A minibinder against a clostridial PIN-family toxin

The target was a putative PIN-family toxin component of a toxin-antitoxin system from Clostridia, possibly a single domain of it.

Target sequence: MIVIADTNVFIDAIFHNDKDCMEILKREHKKELSFVMSNEMSEELLKTVFLHAIFLGCKLQDFQQPFSKIARALRRTIPFEPSVKLYICKDPCDNMFLECAVDYNVEYIISSDKDLLEISGKIKTKNKQNINILSPYDFINKHNLLKLKQRFR

Starting binder, 86 residues: MLNYKVKFRGYKISSGEKGYEIKSKGAKLIKDGKPIELILGLDKSKLTEEQRKRVDEYLEFIEKEISKDLIIKVVDEEEFEKILNQ

Backbone model:
């Protein structure tokens, strides 16, 4: 399954021990999920991780594993540069996630951001699929329910 | 002290009543064996001595251990503006 993850999914998994965000990254590492990312999205992620560590005062030994995981995850992502420009979000920095979803025909964006969550189901991909924006918790629950239905078919 | 959320292009970190704004030039995700490259423009006058030391330590680690996957270059804001205008 190909998805888009908000920057905060990575930050919450790595620096805040969020169980649902950690499970999303685990499923990507197991190749159950694949992330599509633009250069703009990867830039935000890398600088966010780097600056988070500086301002939180992470010791080098506490920086090494998180940053190495991000660098490796970025090498596994599907690179894509959207040609669509959108001006929908209250925070202009969030438009890049929608642009990538619309242009790559991605049905799921994973985010805990309330402003993004409010847009769920209001925008369609180029191939006319609804874009579902789900919290990490709601995404994991939906995926687990689908697995259970397949098992009891 | 540092319970905050980062949510803005140009990356802002709020600690107490003041935020720090840091500029960046994006990396390109290329699957042709080239490393991802990120250039950061930092105003070092807004960093503490301890934070500057951490920057140097992190950059040394990245160069030594992950430079085949990722390169990060930190420049001052004047040099960053020159790079943007190329």
């Amino acid at each position: 399954m190909i998805v888009i993850a908000d920057t905060n999914v990575f930050i919450d998994a790595i620096f805040h021990n969020d169980k649902d965000c950690m499970e999303i990254l685990k499923r990507e590492h197991k190749k159950e999920l694949s992330f599509v990312m633009s250069n703009e999205m990867s830039e935000e992620l890398l600088k966010t991780v780097f600056l988070h560590a500086i301002f939180l005062g992470c010791k080098l030994q506490d920086f090494q594993q998180p940053f190495s995981k991000i660098a490796r995850a970025l090498r596994r992502t599907i690179p894509f540069e959207p040609s669509v420009k959108l001006y929908i979000c209250k925070d202009p920095c969030d438009n890049m996630f929608l642009e990538c979803a619309v242009d790559y025909n991605v049905e799921y964006i994973i985010s805990s951001d309330k402003d993004l969550l409010e847009i769920s189901g209001k925008i369609k991909t180029k191939n006319k699929q609804n874009i579902n924006i789900l919290s990490p918790y709601d995404f994991i629950n939906k995926h687990n329910l689908l697995k259970l239905k397949q098992r009891f078919r | 002290m540092l319970n905050y959320k980062v949510k803005f292009r140009g990356y802002k970190i709020s600690s107490g009543e003041k935020g720090y704004e840091i500029k960046s030039k994006g990396a390109k995700l290329i699957k042709d064996g080239k490393p991802i490259e990120l250039i950061l423009g930092l105003d070092k006058s807004k960093l503490t001595e301890e934070q500057r030391k951490r920057v140097d330590e992190y950059l040394e680690f990245i160069e030594k251990e992950i430079s085949k996957d990722l390169i990060i270059k930190v420049v001052d804001e004047e040099e960053f503006e020159k790079i943007l205008n190329q």

The site was largely helical. Target residues L46, F50, L51, I54, F55, F63 and F67 formed a nonpolar surface, accompanied by polar N39, E43, K47 and R75. The binder met it with a helix, two strands and several loops. All structures and outcomes here came from computation, and none was measured.

1. The edit L42Q placed an amide on a binder loop, where leucine had only grazed target L51. Introducing it lowered predicted affinity. The variant could not be placed reliably on the target, and so slight a contact did not explain the loss.

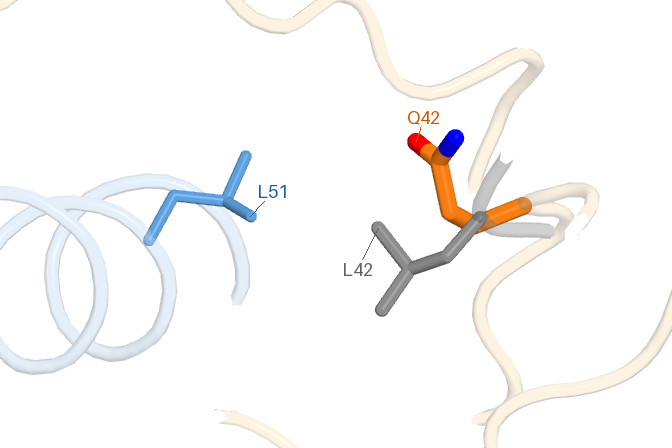
L42Q near target L51, with the old side chain gray, the new one orange and target residues blue. Here and below, any dashes link polar atoms that lie close in one sampled model; the text counts only contacts that most of the models share.

2. L38R put a positive charge on the binder's first strand, where leucine had rested against target L46 and K47. The model made this a far looser partner, with no dependable pose. Arginine was probably ill suited to a nonpolar contact beside a lysine.

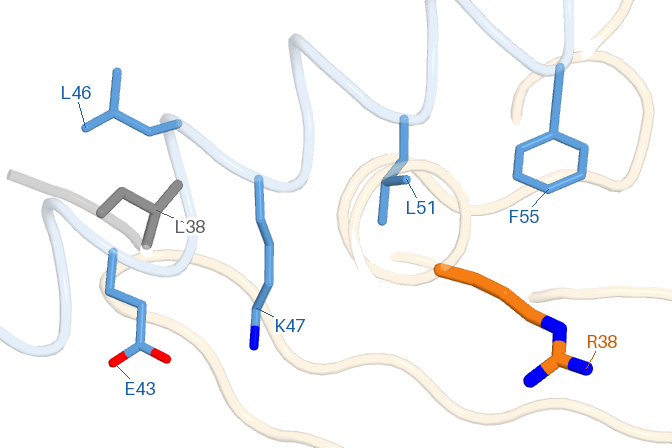
L38R laid onto the earlier pose, with target E43, L46, K47, L51 and F55.

3. L38D offered target L46 and K47 a negative charge in place of the same leucine. Per the model, it greatly lowered affinity. Again no reliable pose emerged. Since both charges failed, the position appeared to need nonpolar bulk.

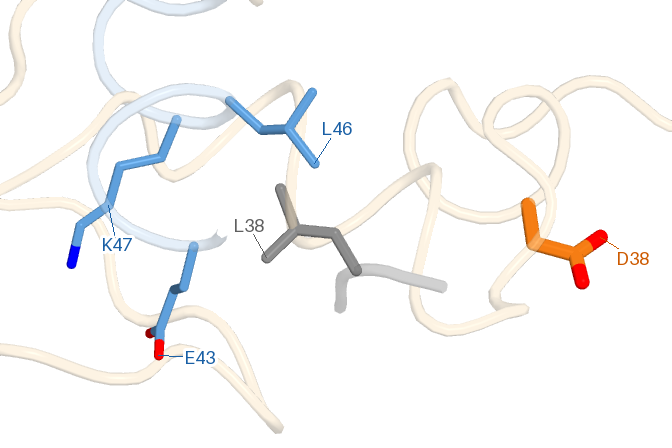
L38D laid onto the earlier pose, with target E43, L46 and K47.

4. L70K replaced a leucine on the binder's second strand that lay against target L46, F67 and A71. The variant was predicted to perform far worse than the best design so far. Its placement was uncertain, plausibly because this nonpolar patch could not compensate lysine for shedding water.

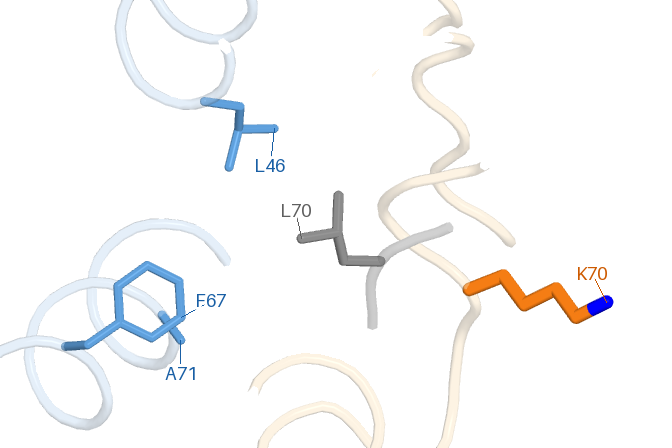
L70K with target L46, F67 and A71.

5. R9K exchanged one cation for another in a binder loop, where arginine had formed a salt bridge with target E40. This binder was predicted to outbind the best design so far, and the edit was carried forward. Lysine touched target C93 and paired with D94. The new pairing may have helped, although contacts elsewhere also changed.

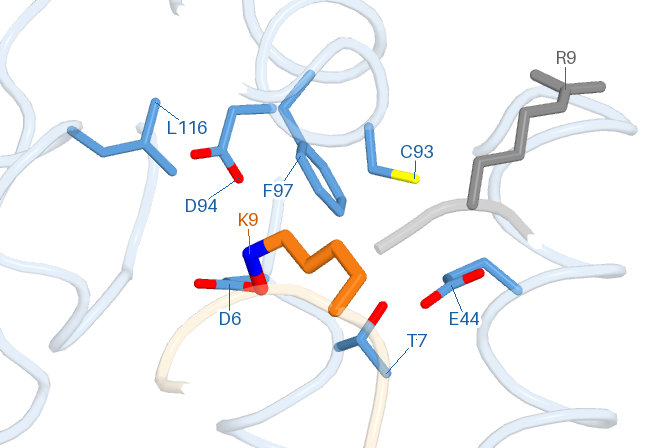
R9K with target D6, E44, C93 and D94, the old binder laid onto the new pose.

6. Y58A removed a ring from the binder's helix. The tyrosine had contacted target F50, A53, I54, L60 and F63 and hydrogen-bonded to the backbone of A53 and C58. Introducing the edit sharply lowered predicted affinity. Alanine reached only F50 and I54, suggesting that the ring's coverage, its hydroxyl or both mattered.

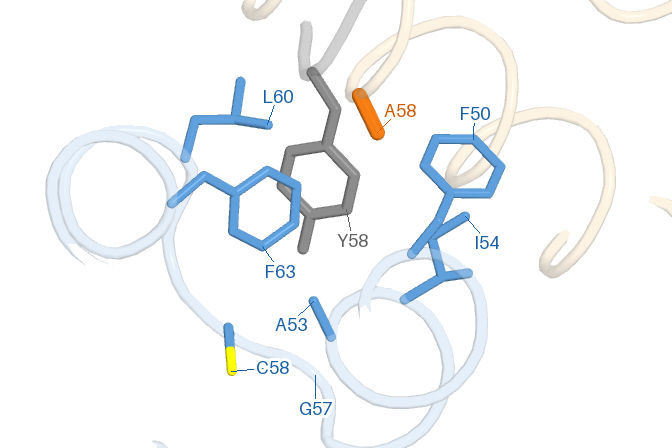
Y58A with target F50, A53, I54, C58, L60 and F63.

7. I62A shortened a binder helix residue nestled among target F50, F63 and F67. The result was modelled as a much looser partner. Alanine kept no consistent contact and probably left a gap against the aromatic cluster.

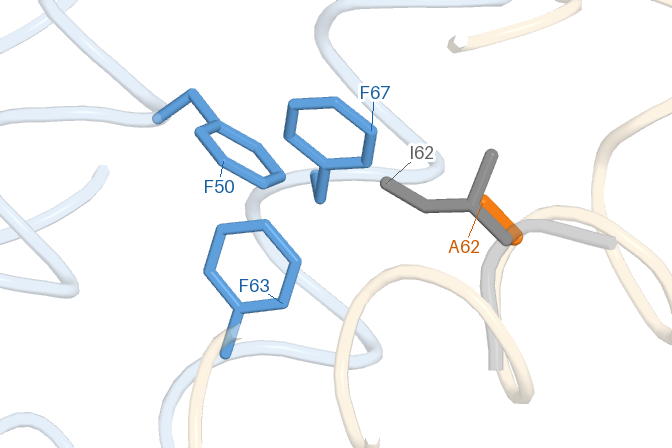
I62A with target F50, F63 and F67.

8. I22V trimmed a binder loop isoleucine that had no persistent target contact in the best design so far. Per the model, it boosted affinity, and it was retained. Valine touched target L51 and its backbone hydrogen-bonded to K47, while binder S24 gained hydrogen bonds to target E43 and K47. The smaller side chain may have let the loop settle closer.

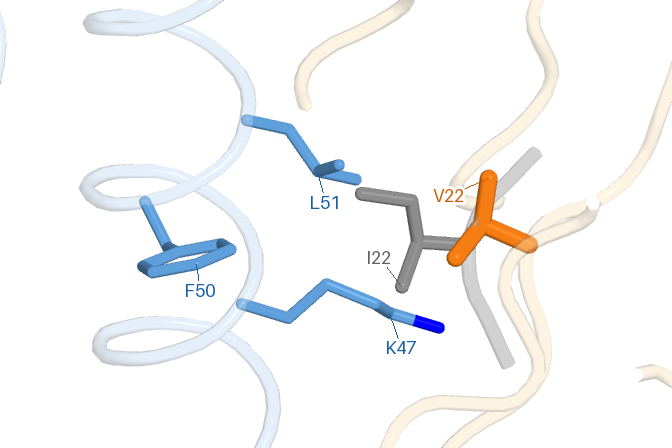
I22V with target K47, F50 and L51.

9. K9R restored the binder's arginine where lysine by then formed salt bridges with target D6, D94 and D113. In the prediction, the variant performed on par with the best design so far, and lysine stayed. Arginine touched target C93 without those bridges. They thus seemed dispensable, and lysine's earlier advantage may have depended on the surrounding sequence.

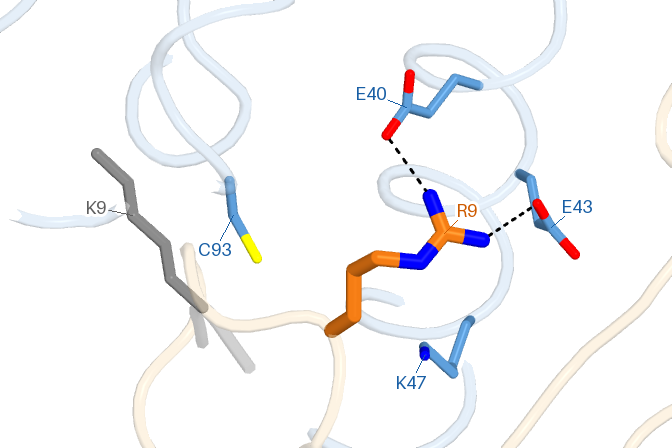
K9R with target E40, E43, K47 and C93, the old binder laid onto the new pose.

10. Q51I made a binder helix position nonpolar where glutamine had lain against target I54 and F55. This binder was predicted to underperform the best design so far by a wide margin. Isoleucine kept only F55, and binder V22 and S24 lost their hydrogen bonds to target K47. A branched side chain perhaps lacked glutamine's reach.

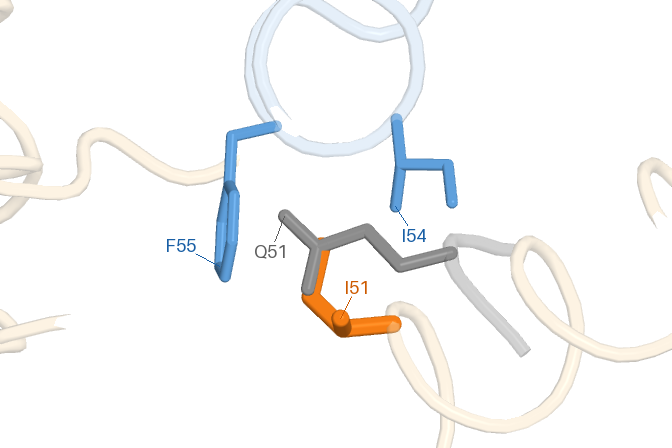
Q51I with target I54 and F55.

11. F61Y added a hydroxyl to a binder helix ring that contacted target L60, F63 and Q64. Introducing it raised predicted affinity, and it was carried forward. Tyrosine preserved those contacts and hydrogen-bonded to the Q64 backbone. The gain likely came from adding a polar anchor without sacrificing packing.

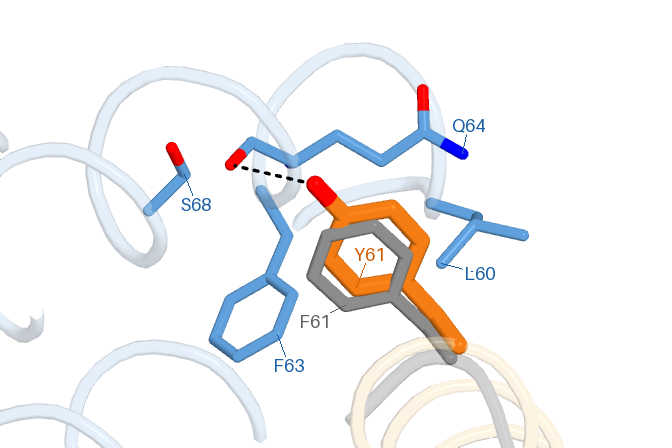
F61Y with target L60, F63, Q64 and S68.

12. Y58T put a small hydroxyl-bearing residue in place of the binder tyrosine that spanned target F50, A53, I54, L60 and F63. The model found a far looser partner. Threonine touched only target F50 and F67, without the backbone hydrogen bonds, and binder Y61 and I62 lost packing. As with alanine, the side chain was probably too short.

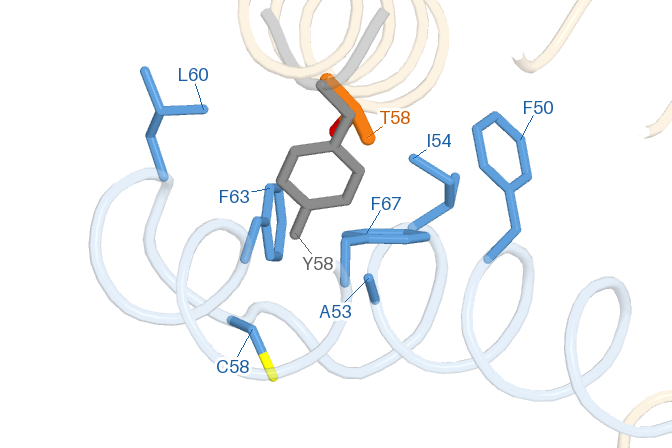
Y58T with target F50, A53, I54, L60, F63 and F67.

13. Q51D set a short acid where binder glutamine had met target I54 and F55. Computed affinity fell steeply. Aspartate retained only F55, and the binder shifted. Both replacements at this position had lost I54, consistent with a need for length.

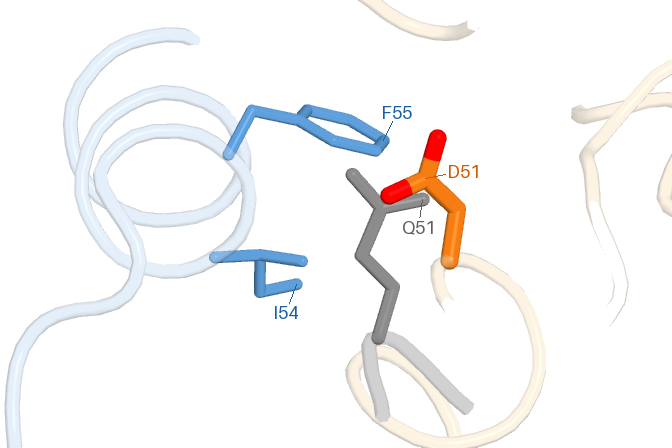
Q51D with target I54 and F55.

14. G26Y added a large ring to a binder loop where glycine had brushed target N39 and E43. The variant was predicted to perform worse than the best design so far. Tyrosine found no lasting partner, and neighbouring binder A27 lost its backbone hydrogen bond to target S42. Glycine may have permitted a loop shape that tyrosine disfavored.

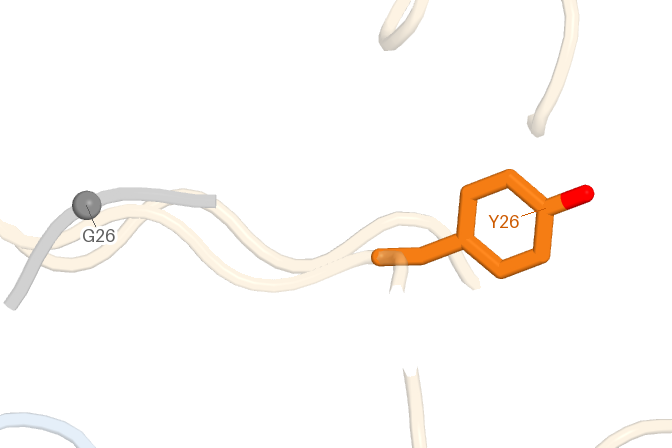
G26Y, the old binder laid onto the new pose, with no target residue near enough to draw.

15. I36D charged a position on the binder's first strand where isoleucine had leaned on target L74 and R75. This binder was predicted to fall far short of the best design so far. Aspartate made no stable contact, even with R75, and the pose moved. Nonpolar packing was probably what held this position.

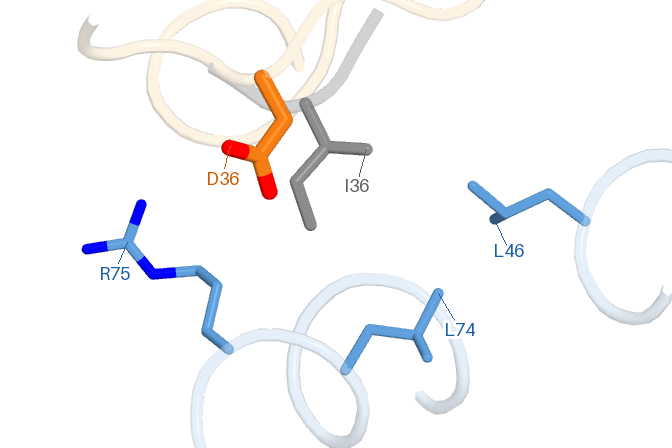
I36D with target L46, L74 and R75.

16. S24D replaced the binder loop serine that hydrogen-bonded to target E43 and K47. Introducing it greatly lowered predicted affinity. Aspartate engaged neither, and binder V22 lost its hold on target K47 and L51. Repulsion from E43 or a poor fit may have displaced the loop.

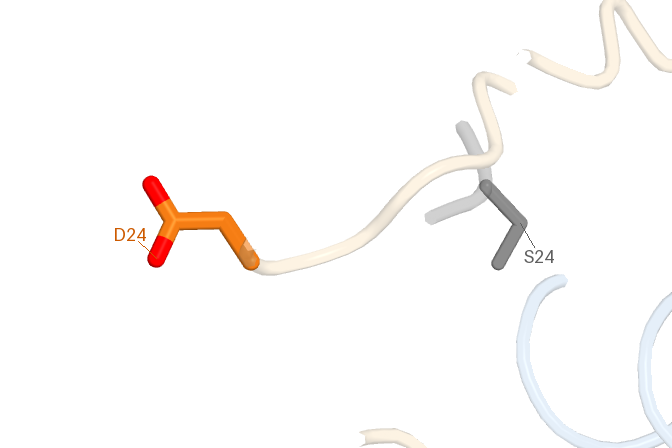
S24D, the old binder laid onto the new pose, with no target residue within drawing range.

17. K28M removed a charge from a binder loop residue that had rested on target N39. The design was modelled as a much looser partner. Methionine lay against target S42, E43 and L46 in a shifted pose, and binder V22 lost its backbone bond to target K47. The new packing apparently failed to repay the rearrangement.

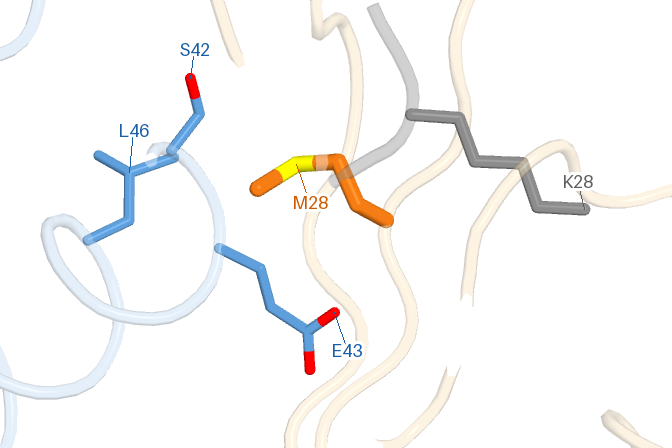
K28M with target S42, E43 and L46, the old binder laid onto the new pose.

18. L29F enlarged a binder loop leucine that touched target M37, S42, L74 and P79 and bonded through its backbone to N39. Per the model, it lowered affinity. Phenylalanine kept all but M37, while binder A27 lost contact with target S42 and E43. The ring was perhaps accommodated at the adjoining loop's expense.

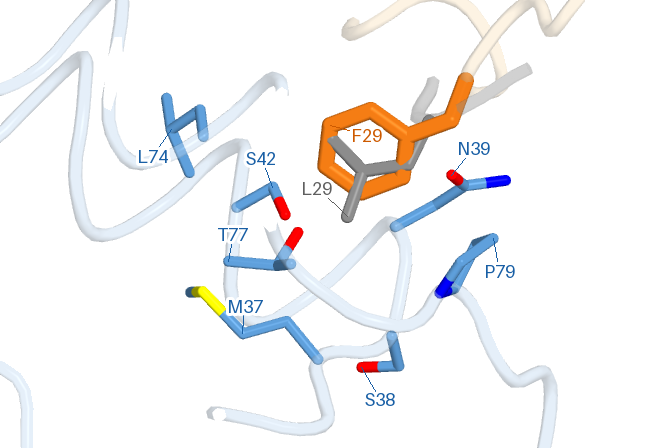
L29F with target M37, N39, S42, L74 and P79.

19. S24F substituted a ring for the binder hydroxyl that linked target E43 and K47. The variant was predicted to perform far worse than the best design so far. Phenylalanine lay against target K47 and L51, but serine's hydrogen bonds disappeared, as did backbone bonds from binder V22 and A27. Together with S24D, this suggested a need for a small, neutral, polar residue.

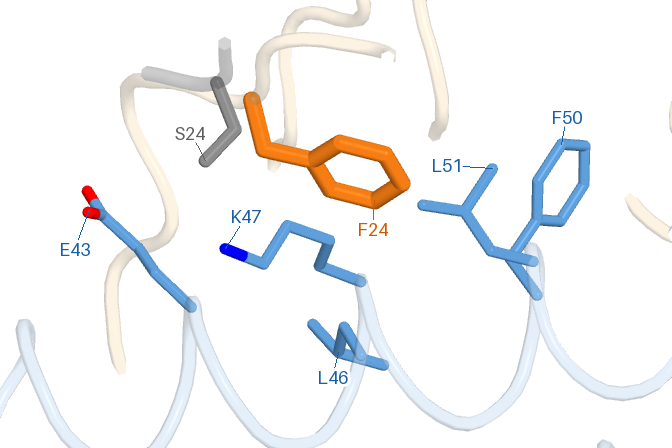
S24F with target E43, L46, K47, F50 and L51.

The best design overall was design 11, carrying R9K+I22V+F61Y. It was predicted to bind far better than the start, with a confidently modelled interface.

Final sequence: MLNYKVKFKGYKISSGEKGYEVKSKGAKLIKDGKPIELILGLDKSKLTEEQRKRVDEYLEYIEKEISKDLIIKVVDEEEFEKILNQ

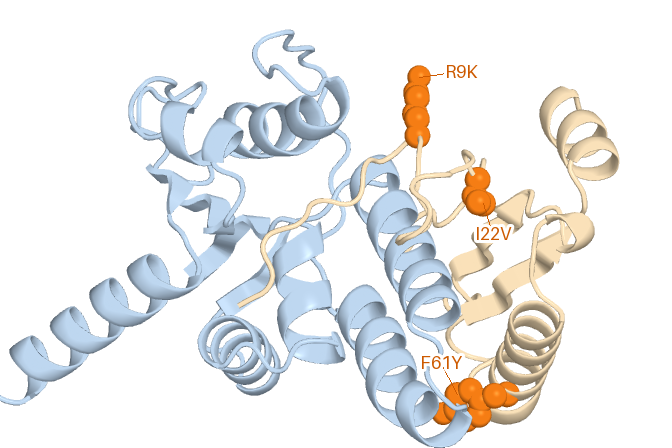
The final complex, with the target pale blue, the binder pale orange and the side chains changed by R9K+I22V+F61Y as orange spheres.

The predictions favored a binder that covered the target's nonpolar surface closely. On the binder's helix, this meant a large aromatic at Y58 and aliphatic bulk at I62 against target F50 and F63, with the hydroxyls of binder Y58 and Y61 reaching the target backbone. Binder Q51 fared better than a shorter branched or acidic residue. On the strands, binder I36, L38 and L70 called for nonpolar side chains, even beside target cations.

In the binder's loops, the predictions favored modest size at V22, S24, G26 and L29, preserving hydrogen bonds to target N39, S42, E43 and K47. Lysine was preferred to methionine at binder position 28, whereas position 9 ultimately accepted either lysine or arginine. The changes to avoid were charging the strand contacts, shrinking the helix anchors and crowding the loops.